Tuning a nanobody against a Staphylococcaceae acetyltransferase

The target is an acetyltransferase from Staphylococcaceae: MLPDSTIYVYYADNQIIGFAGLYEQYIAGIFITDNYRNKGRGRLILERLKTDYSVLNLHVYEKNEGATRFYTKHHFEIRSKEFEEATQEYEYLMEWSSN

The starting nanobody, numbered sequentially along its chain, is: QVQLQESGGGLVQPGSSLRLSCAASGFTSNTDSMHWVRQAPGKGPEWVSSIYIHSGDTNYATSVKGRFSISRDNPSKTLYLQMNSLRPEDSAVYYCAAREVIPEEDVIIIKFYRGQGTQVTVSS

In silico complex, binder last:
């Protein structure tokens, strides 16, 4: 089944600096260009998504401790842990809700 | 919000024709195009055809060009897909989709909406 999707394309200084792709409330990916990484732009993208959605969820590989810390800092919580057969890795399902 | 409902699918023999319809509502000035996308069991989604609402320009995947025709009735906002010379590999759930492009100061928001789908099965 093909879900609805939304793409946010972010600009600064008349340049595309990043984008976020979602299927309904699921964040399939967030990308920030190298020149703008570590300047709080990931936070700004998440803050905008939170204004448009009441629930957001995503997967993070268990071994990616940096990503887990980032989303936990932004009030996502781990809901479950799943094994991904294709990569032979465990991943967390993380979720944020407005309440 | 944009709402889409497909109909017209069915079970047909190879070489047959079928016409899909998509009832559409909730369009805004930001809705710029409509599309057909299909998904066979165990496969990823495959884009089939597009029509740009204002210009009427159409585009087709190579696999269907010459056999399928996309059209839209502007007053009713109904989208159609005429499928001719159907093949077993055309079997799939067919989804109608619409695209919105919403420009804002620091972000462009691109939204795709789709319906529930209609099953097309081509089998001898």
């Amino acid at each position: 089944m093909l879900p609805d999707s939304t793409i946010y394309v972010y600009y600064a200084d008349n340049q595309i600096i990043g984008f976020a792709g979602l299927y309904e409330q699921y964040i399939a990916g967030i990308f920030i260009t190298d020149n703008y990484r570590n300047k709080g732009r990931g936070r700004l993208i998440l803050e905008r998504l939170k204004t448009d959605y009441s629930v957001l969820n995503l997967h993070v590989y268990e071994k990616n401790e940096g990503a887990t810390r980032f989303y936990t800092k932004h009030h996502f919580e781990i809901r479950s842990k799943e094994f991904e057969e294709a990569t032979q890795e465990y991943e967390y399902l993380m979720e944020w809700s407005s309440n | 919000q944009v709402q889409l409902q497909e109909s017209g699918g069915g079970l047909v023999q190879p070489g047959s024709s079928l016409r899909l319809s998509c009832a559409a509502s909730g369009f805004t000035s930001n809705t710029d195009s409509m599309h057909w996308v299909r998904q066979a069991p165990g496969k990823g989604p495959e884009w089939v055809s597009s029509i740009y609402i204002h210009s009427g320009d159409t585009n087709y995947a190579t696999s269907v060009k010459g056999r399928f025709s996309i059209s839209r009735d502007n007053p009713s906002k109904t989208l159609y897909l005429q499928m001719n010379s159907l093949r077993p590999e055309d079997s799939a759930v067919y989804y109608c989709a619409a695209r919105e492009v919403i420009p804002e100061e620091d972000v462009i928001i691109i939204k795709f909406y789709r319906g529930q789908g209609t099953q097309v099965t081509v089998s001898s």

All structures and binding effects here are inferred by computation, not measured.

What happens with V107K and K111S in the nanobody's CDR3 loop? V107 rests against target Y8, V9 and Y10, and K111 against target T6. The mutant is predicted to bind far worse than the starting design, which remains the reference, the best design so far. No reliable binding pose emerges. A charged lysine may suit the aromatic patch poorly, and serine may be too short to pack against T6.

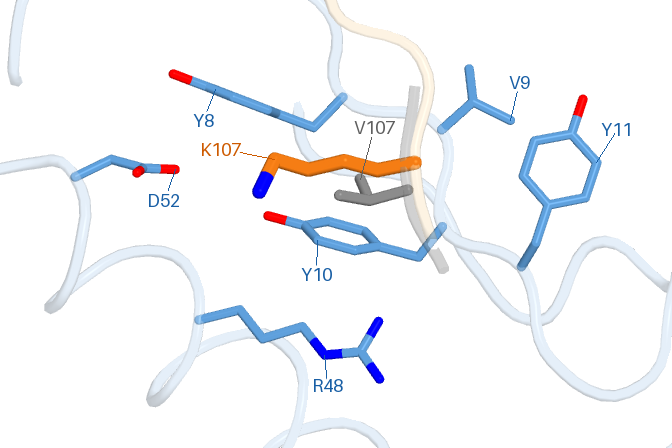
V107K near target Y8, V9 and Y10, with the old side chain gray, the new one orange and target residues blue. These views use one predicted model apiece and draw its polar contacts as dashes; the description keeps to bonds found in a majority of the models.

How do the aromatic substitutions I108Y and I109W fare? I108 forms a backbone hydrogen bond with target V9 and touches Y11, while I109 lies against target Y8. The modelled interaction gets much weaker, and the nanobody's placement becomes uncertain. Isoleucine branches at its beta carbon and favors an extended backbone, so it may fit this target strand better than bulky rings do.

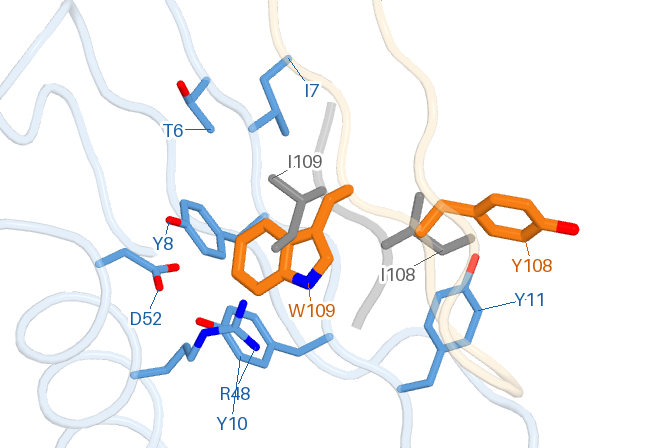
I108Y and I109W overlaid on the reference pose, near target Y8 and Y11.

What about I108F and I109M, which keep the same positions beside target V9, Y11 and Y8 hydrophobic? This mutant also underperforms badly in silico, leaving no dependable contacts to inspect. Hydrophobicity alone seems insufficient, and shape probably matters for at least one of the two positions.

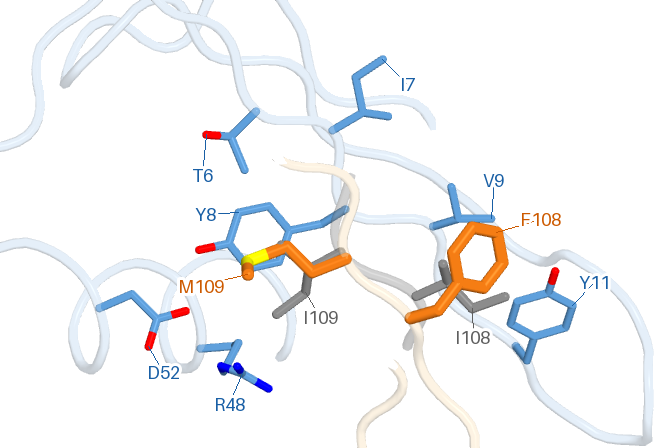
I108F and I109M overlaid on the reference pose, near target Y8, V9 and Y11.

What do Y52N and K111R do together? The nanobody's Y52, in CDR2, has no consistent target contact, and K111 touches target T6. The mutant is predicted to bind better and becomes the reference, carrying both substitutions forward. N52 makes no steady contact either, but R111 keeps T6 and adds target P3. Arginine's broad, flat tip may offer more packing surface, though Y52N could also contribute.

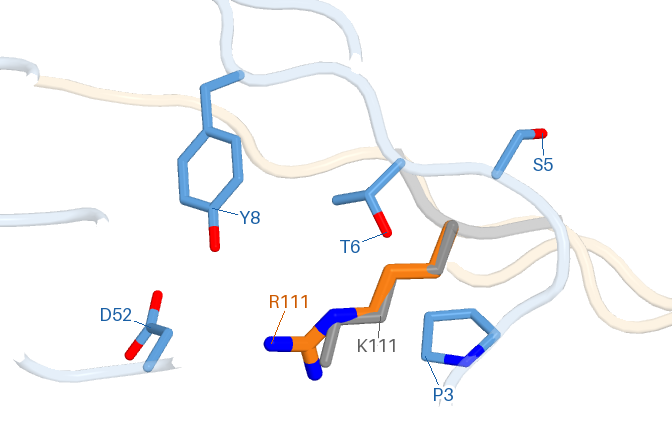
K111R with target P3 and T6.

How does the loop respond to I110P and F112L? I110 pairs its backbone with target I7, and F112 with target D4 and S5. By the model, this mutant is far less likely to bind, and it has no well-defined pose. Proline lacks the backbone NH used in strand pairing, making it a plausible cause, although the leucine is not tested separately.

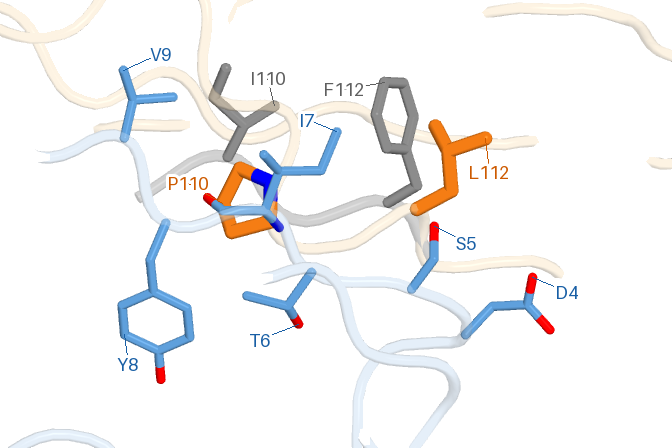
I110P and F112L overlaid on the reference pose, near target D4, S5 and I7.

What if I109A and I110N replace the isoleucines that touch target Y8 and hydrogen bond to target I7? The pair is predicted to impair binding severely, and the complex cannot be placed with confidence. Alanine offers the Y8 ring little surface, and asparagine is a poorer strand former than isoleucine, so both packing and pairing may suffer.

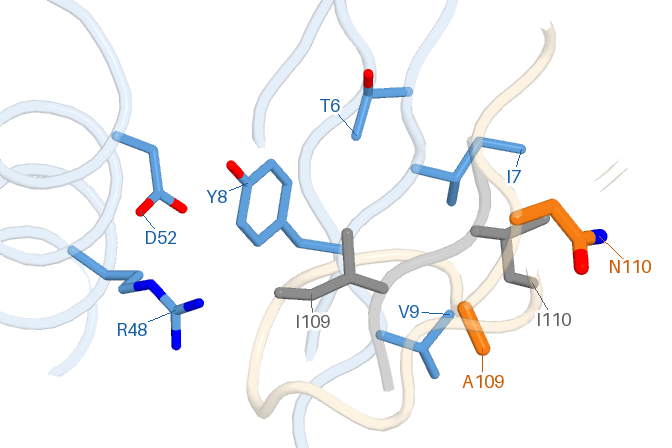
I109A and I110N overlaid on the reference pose, near target I7 and Y8.

Where do I108W and R111S lead? I108 lies along target V9 and Y11, and R111 meets target P3 and T6. The modelled interaction becomes far weaker, with no settled arrangement of the chains. Tryptophan may be too bulky here, while serine probably cannot reach what arginine does.

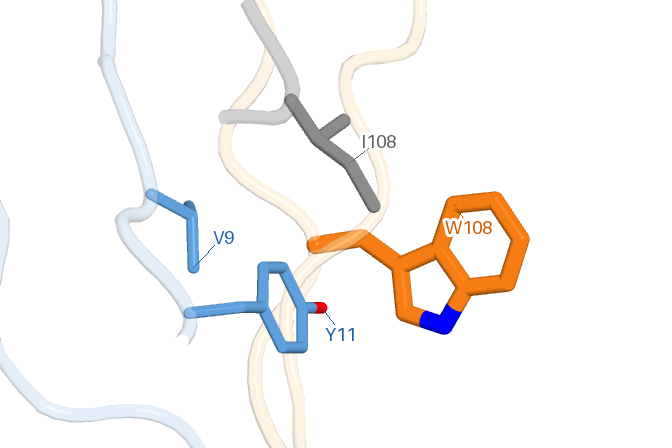
I108W overlaid on the reference pose, near target V9 and Y11.

What is the effect of E104V with I109T? E104 forms a salt bridge with R48 on a target helix, and I109 leans on target Y8. The mutant is predicted to bind much worse, and its contacts are uncertain. Valine has no charge to offer R48, while threonine keeps beta branching but gives Y8 a smaller, more polar partner. Either could account for the drop.

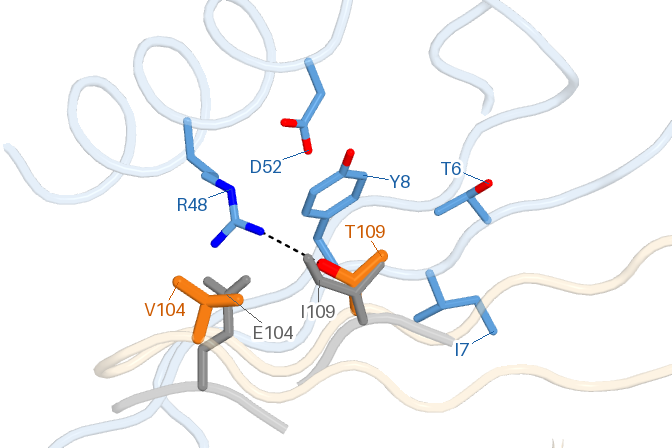
E104V and I109T with target Y8 and R48.

How do I108L and I110Y compare with the isoleucines whose backbones pair with target V9 and I7? In silico, they underperform by a wide margin and yield no trustworthy pose. Both new residues can still make backbone hydrogen bonds, so the cause may be the loss of beta branching or the size of tyrosine.

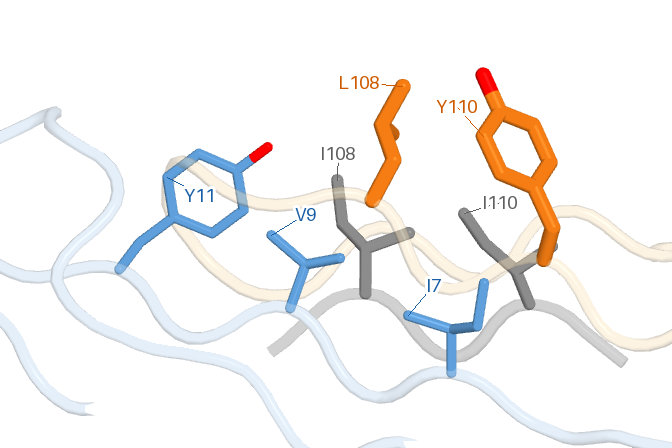
I108L and I110Y overlaid on the reference pose, near target I7, V9 and Y11.

What if I109T comes with F112H? I109 contacts target Y8, and the F112 backbone bonds to target D4 and S5. The model makes binding far less likely and finds no clear placement. Both mutants containing T109 fare similarly, hinting that Y8 prefers a larger nonpolar neighbor, though neither isolates that substitution.

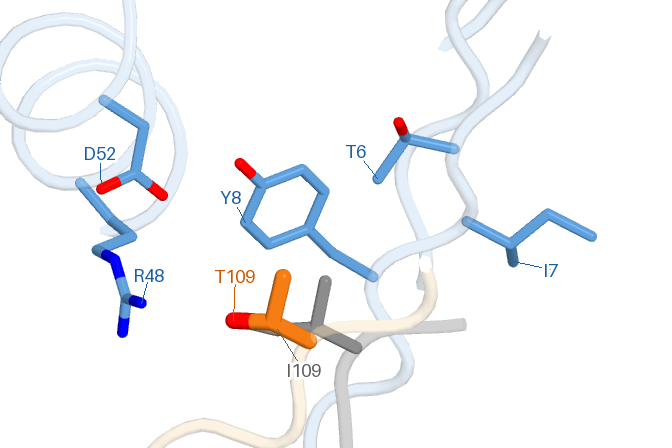
I109T overlaid on the reference pose, near target Y8.

What follows when E104T and R111G remove two charges? E104 pairs with target R48, and R111 lies against target P3 and T6. Binding is predicted to be greatly impaired, with no convincing pose. Threonine cannot form the salt bridge, and glycine removes a side chain while probably loosening the strand.

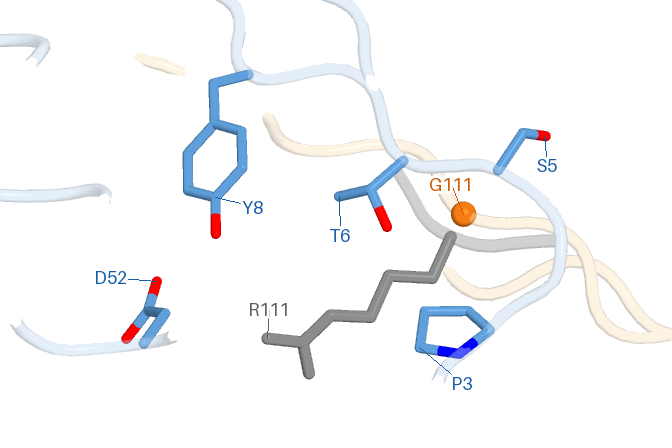
R111G overlaid on the reference pose, near target P3 and T6.

How about R111F and Y113I? Both existing residues touch target P3, and R111 also reaches T6. The mutant strongly underperforms the reference in silico. Its pose is too uncertain for contacts to explain why, but this end of the site may prefer side chains with polar tips.

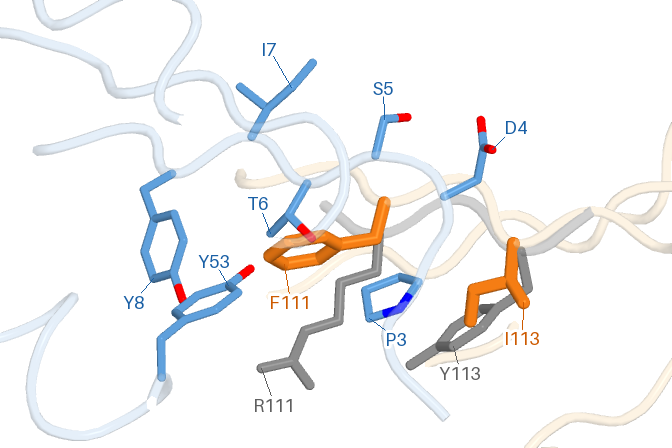
R111F and Y113I overlaid on the reference pose, near target P3 and T6.

What do D106N and F112I do at the ends of the paired stretch? D106 hydrogen bonds through its backbone to target Y11, and F112 to target D4 and S5. The modelled interaction gets stronger, and both substitutions enter the reference. N106 and I112 keep the same backbone partners, so the contacts do not explain the gain. Removing a negative charge or adding a strand-favoring residue might help.

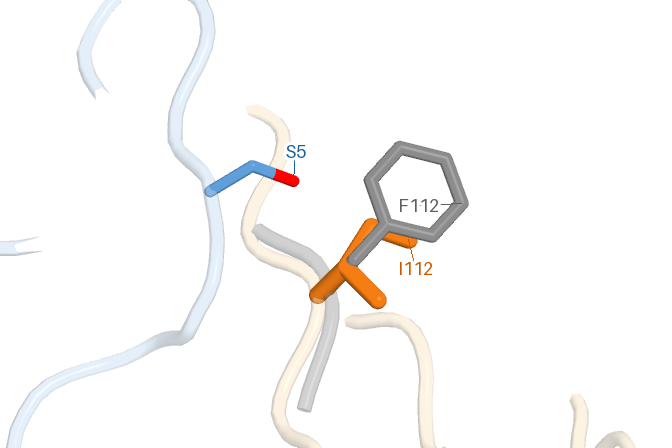
F112I with target S5.

What comes of I109P and I112Q? I109 sits against target Y8, and I112 pairs with target D4 and S5. This mutant is predicted to bind far worse and has no reliable docking position. Proline could distort the middle of the strand, which leaves glutamine's own effect unclear.

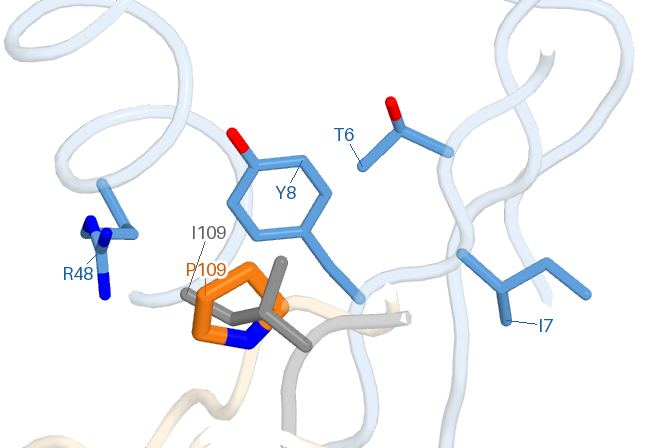
I109P with target T6, I7 and Y8.

What happens when T31V accompanies I112F, a return to phenylalanine? T31, in CDR1, has no persistent target contact, while I112 bonds to the backbone of target D4 and S5. The pair is predicted to improve binding and is carried into the reference. F112 keeps those bonds and V31 gains no steady contact, so the cause is unclear. V31 might act indirectly, and the result does not rank phenylalanine above isoleucine.

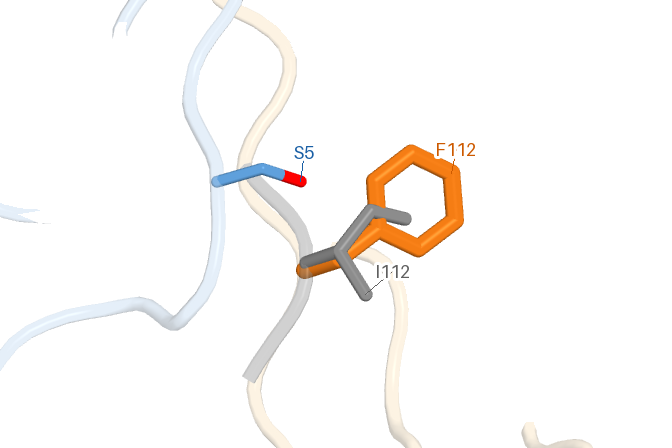
I112F with target S5.

How do V107Y and Y113Q play out? In the reference, V107 touches target Y8 and Y10, and Y113 covers target M1, L2 and P3. The modelled interaction gets much weaker. Y107 keeps Y10 but trades Y8 for target R48, and Q113 touches target D4 instead of the first three residues. Nanobody V37, P45 and Y95 now meet target L2, but Q1 loses its hydrogen bond to target M1, R111 leaves P3, and F112 loses its backbone bond to D4. The target's N-terminal tail appears to shift, perhaps because the Y113 ring no longer supports it.

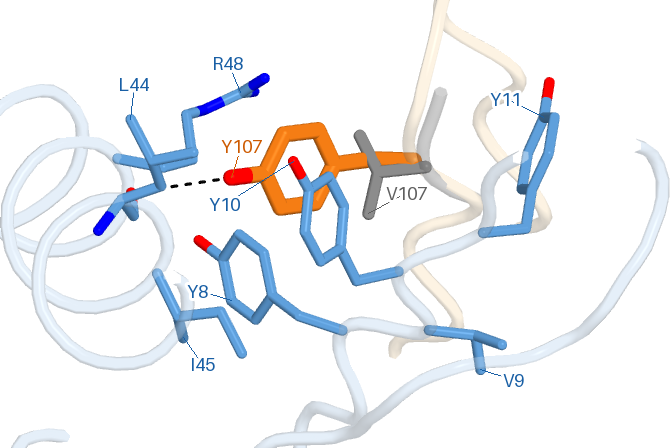
V107Y with target Y8, Y10 and R48.

The best design overall carries T31V, Y52N, D106N and K111R, with position 112 back at phenylalanine. It is predicted to bind far better than the start, with moderate confidence in the modelled interface.

Its sequence is: QVQLQESGGGLVQPGSSLRLSCAASGFTSNVDSMHWVRQAPGKGPEWVSSINIHSGDTNYATSVKGRFSISRDNPSKTLYLQMNSLRPEDSAVYYCAAREVIPEENVIIIRFYRGQGTQVTVSS

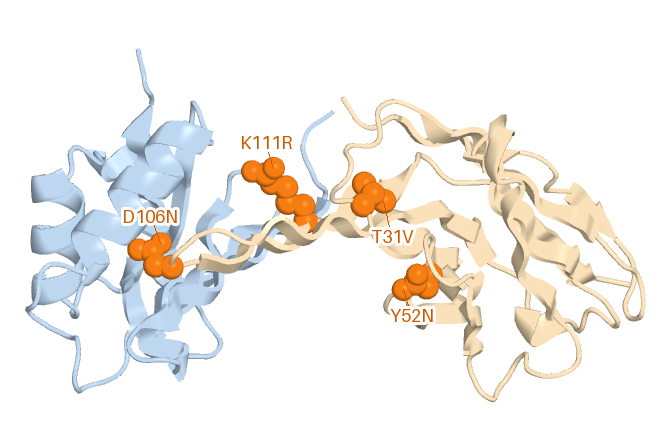
The final complex, with the target pale blue, the nanobody pale orange and side chains that differ from the start as orange spheres.

The predictions favor a CDR3 that runs as a strand alongside target D4 to Y11, pairing through the backbones of nanobody positions 106, 108, 110 and 112. At its center they favor the beta-branched hydrophobic residues V107, I108, I109 and I110, the first three packing among target Y8, Y10 and Y11. Every mutant altering this stretch is predicted to bind much worse, although each carries two substitutions.

Around that core, the favored residues are an acidic E104 for target R48, a long, basic R111 for target P3 and T6, and an aromatic Y113 for target M1 to P3. Nanobody Q1 adds a hydrogen bond to target M1, and R114 a salt bridge to target D4. There is some latitude at 106, for asparagine or aspartate, and at 112, for phenylalanine or isoleucine. The predictions argue against proline, large rings and small or polar residues in the core, and against removing the charge at 104 or 111.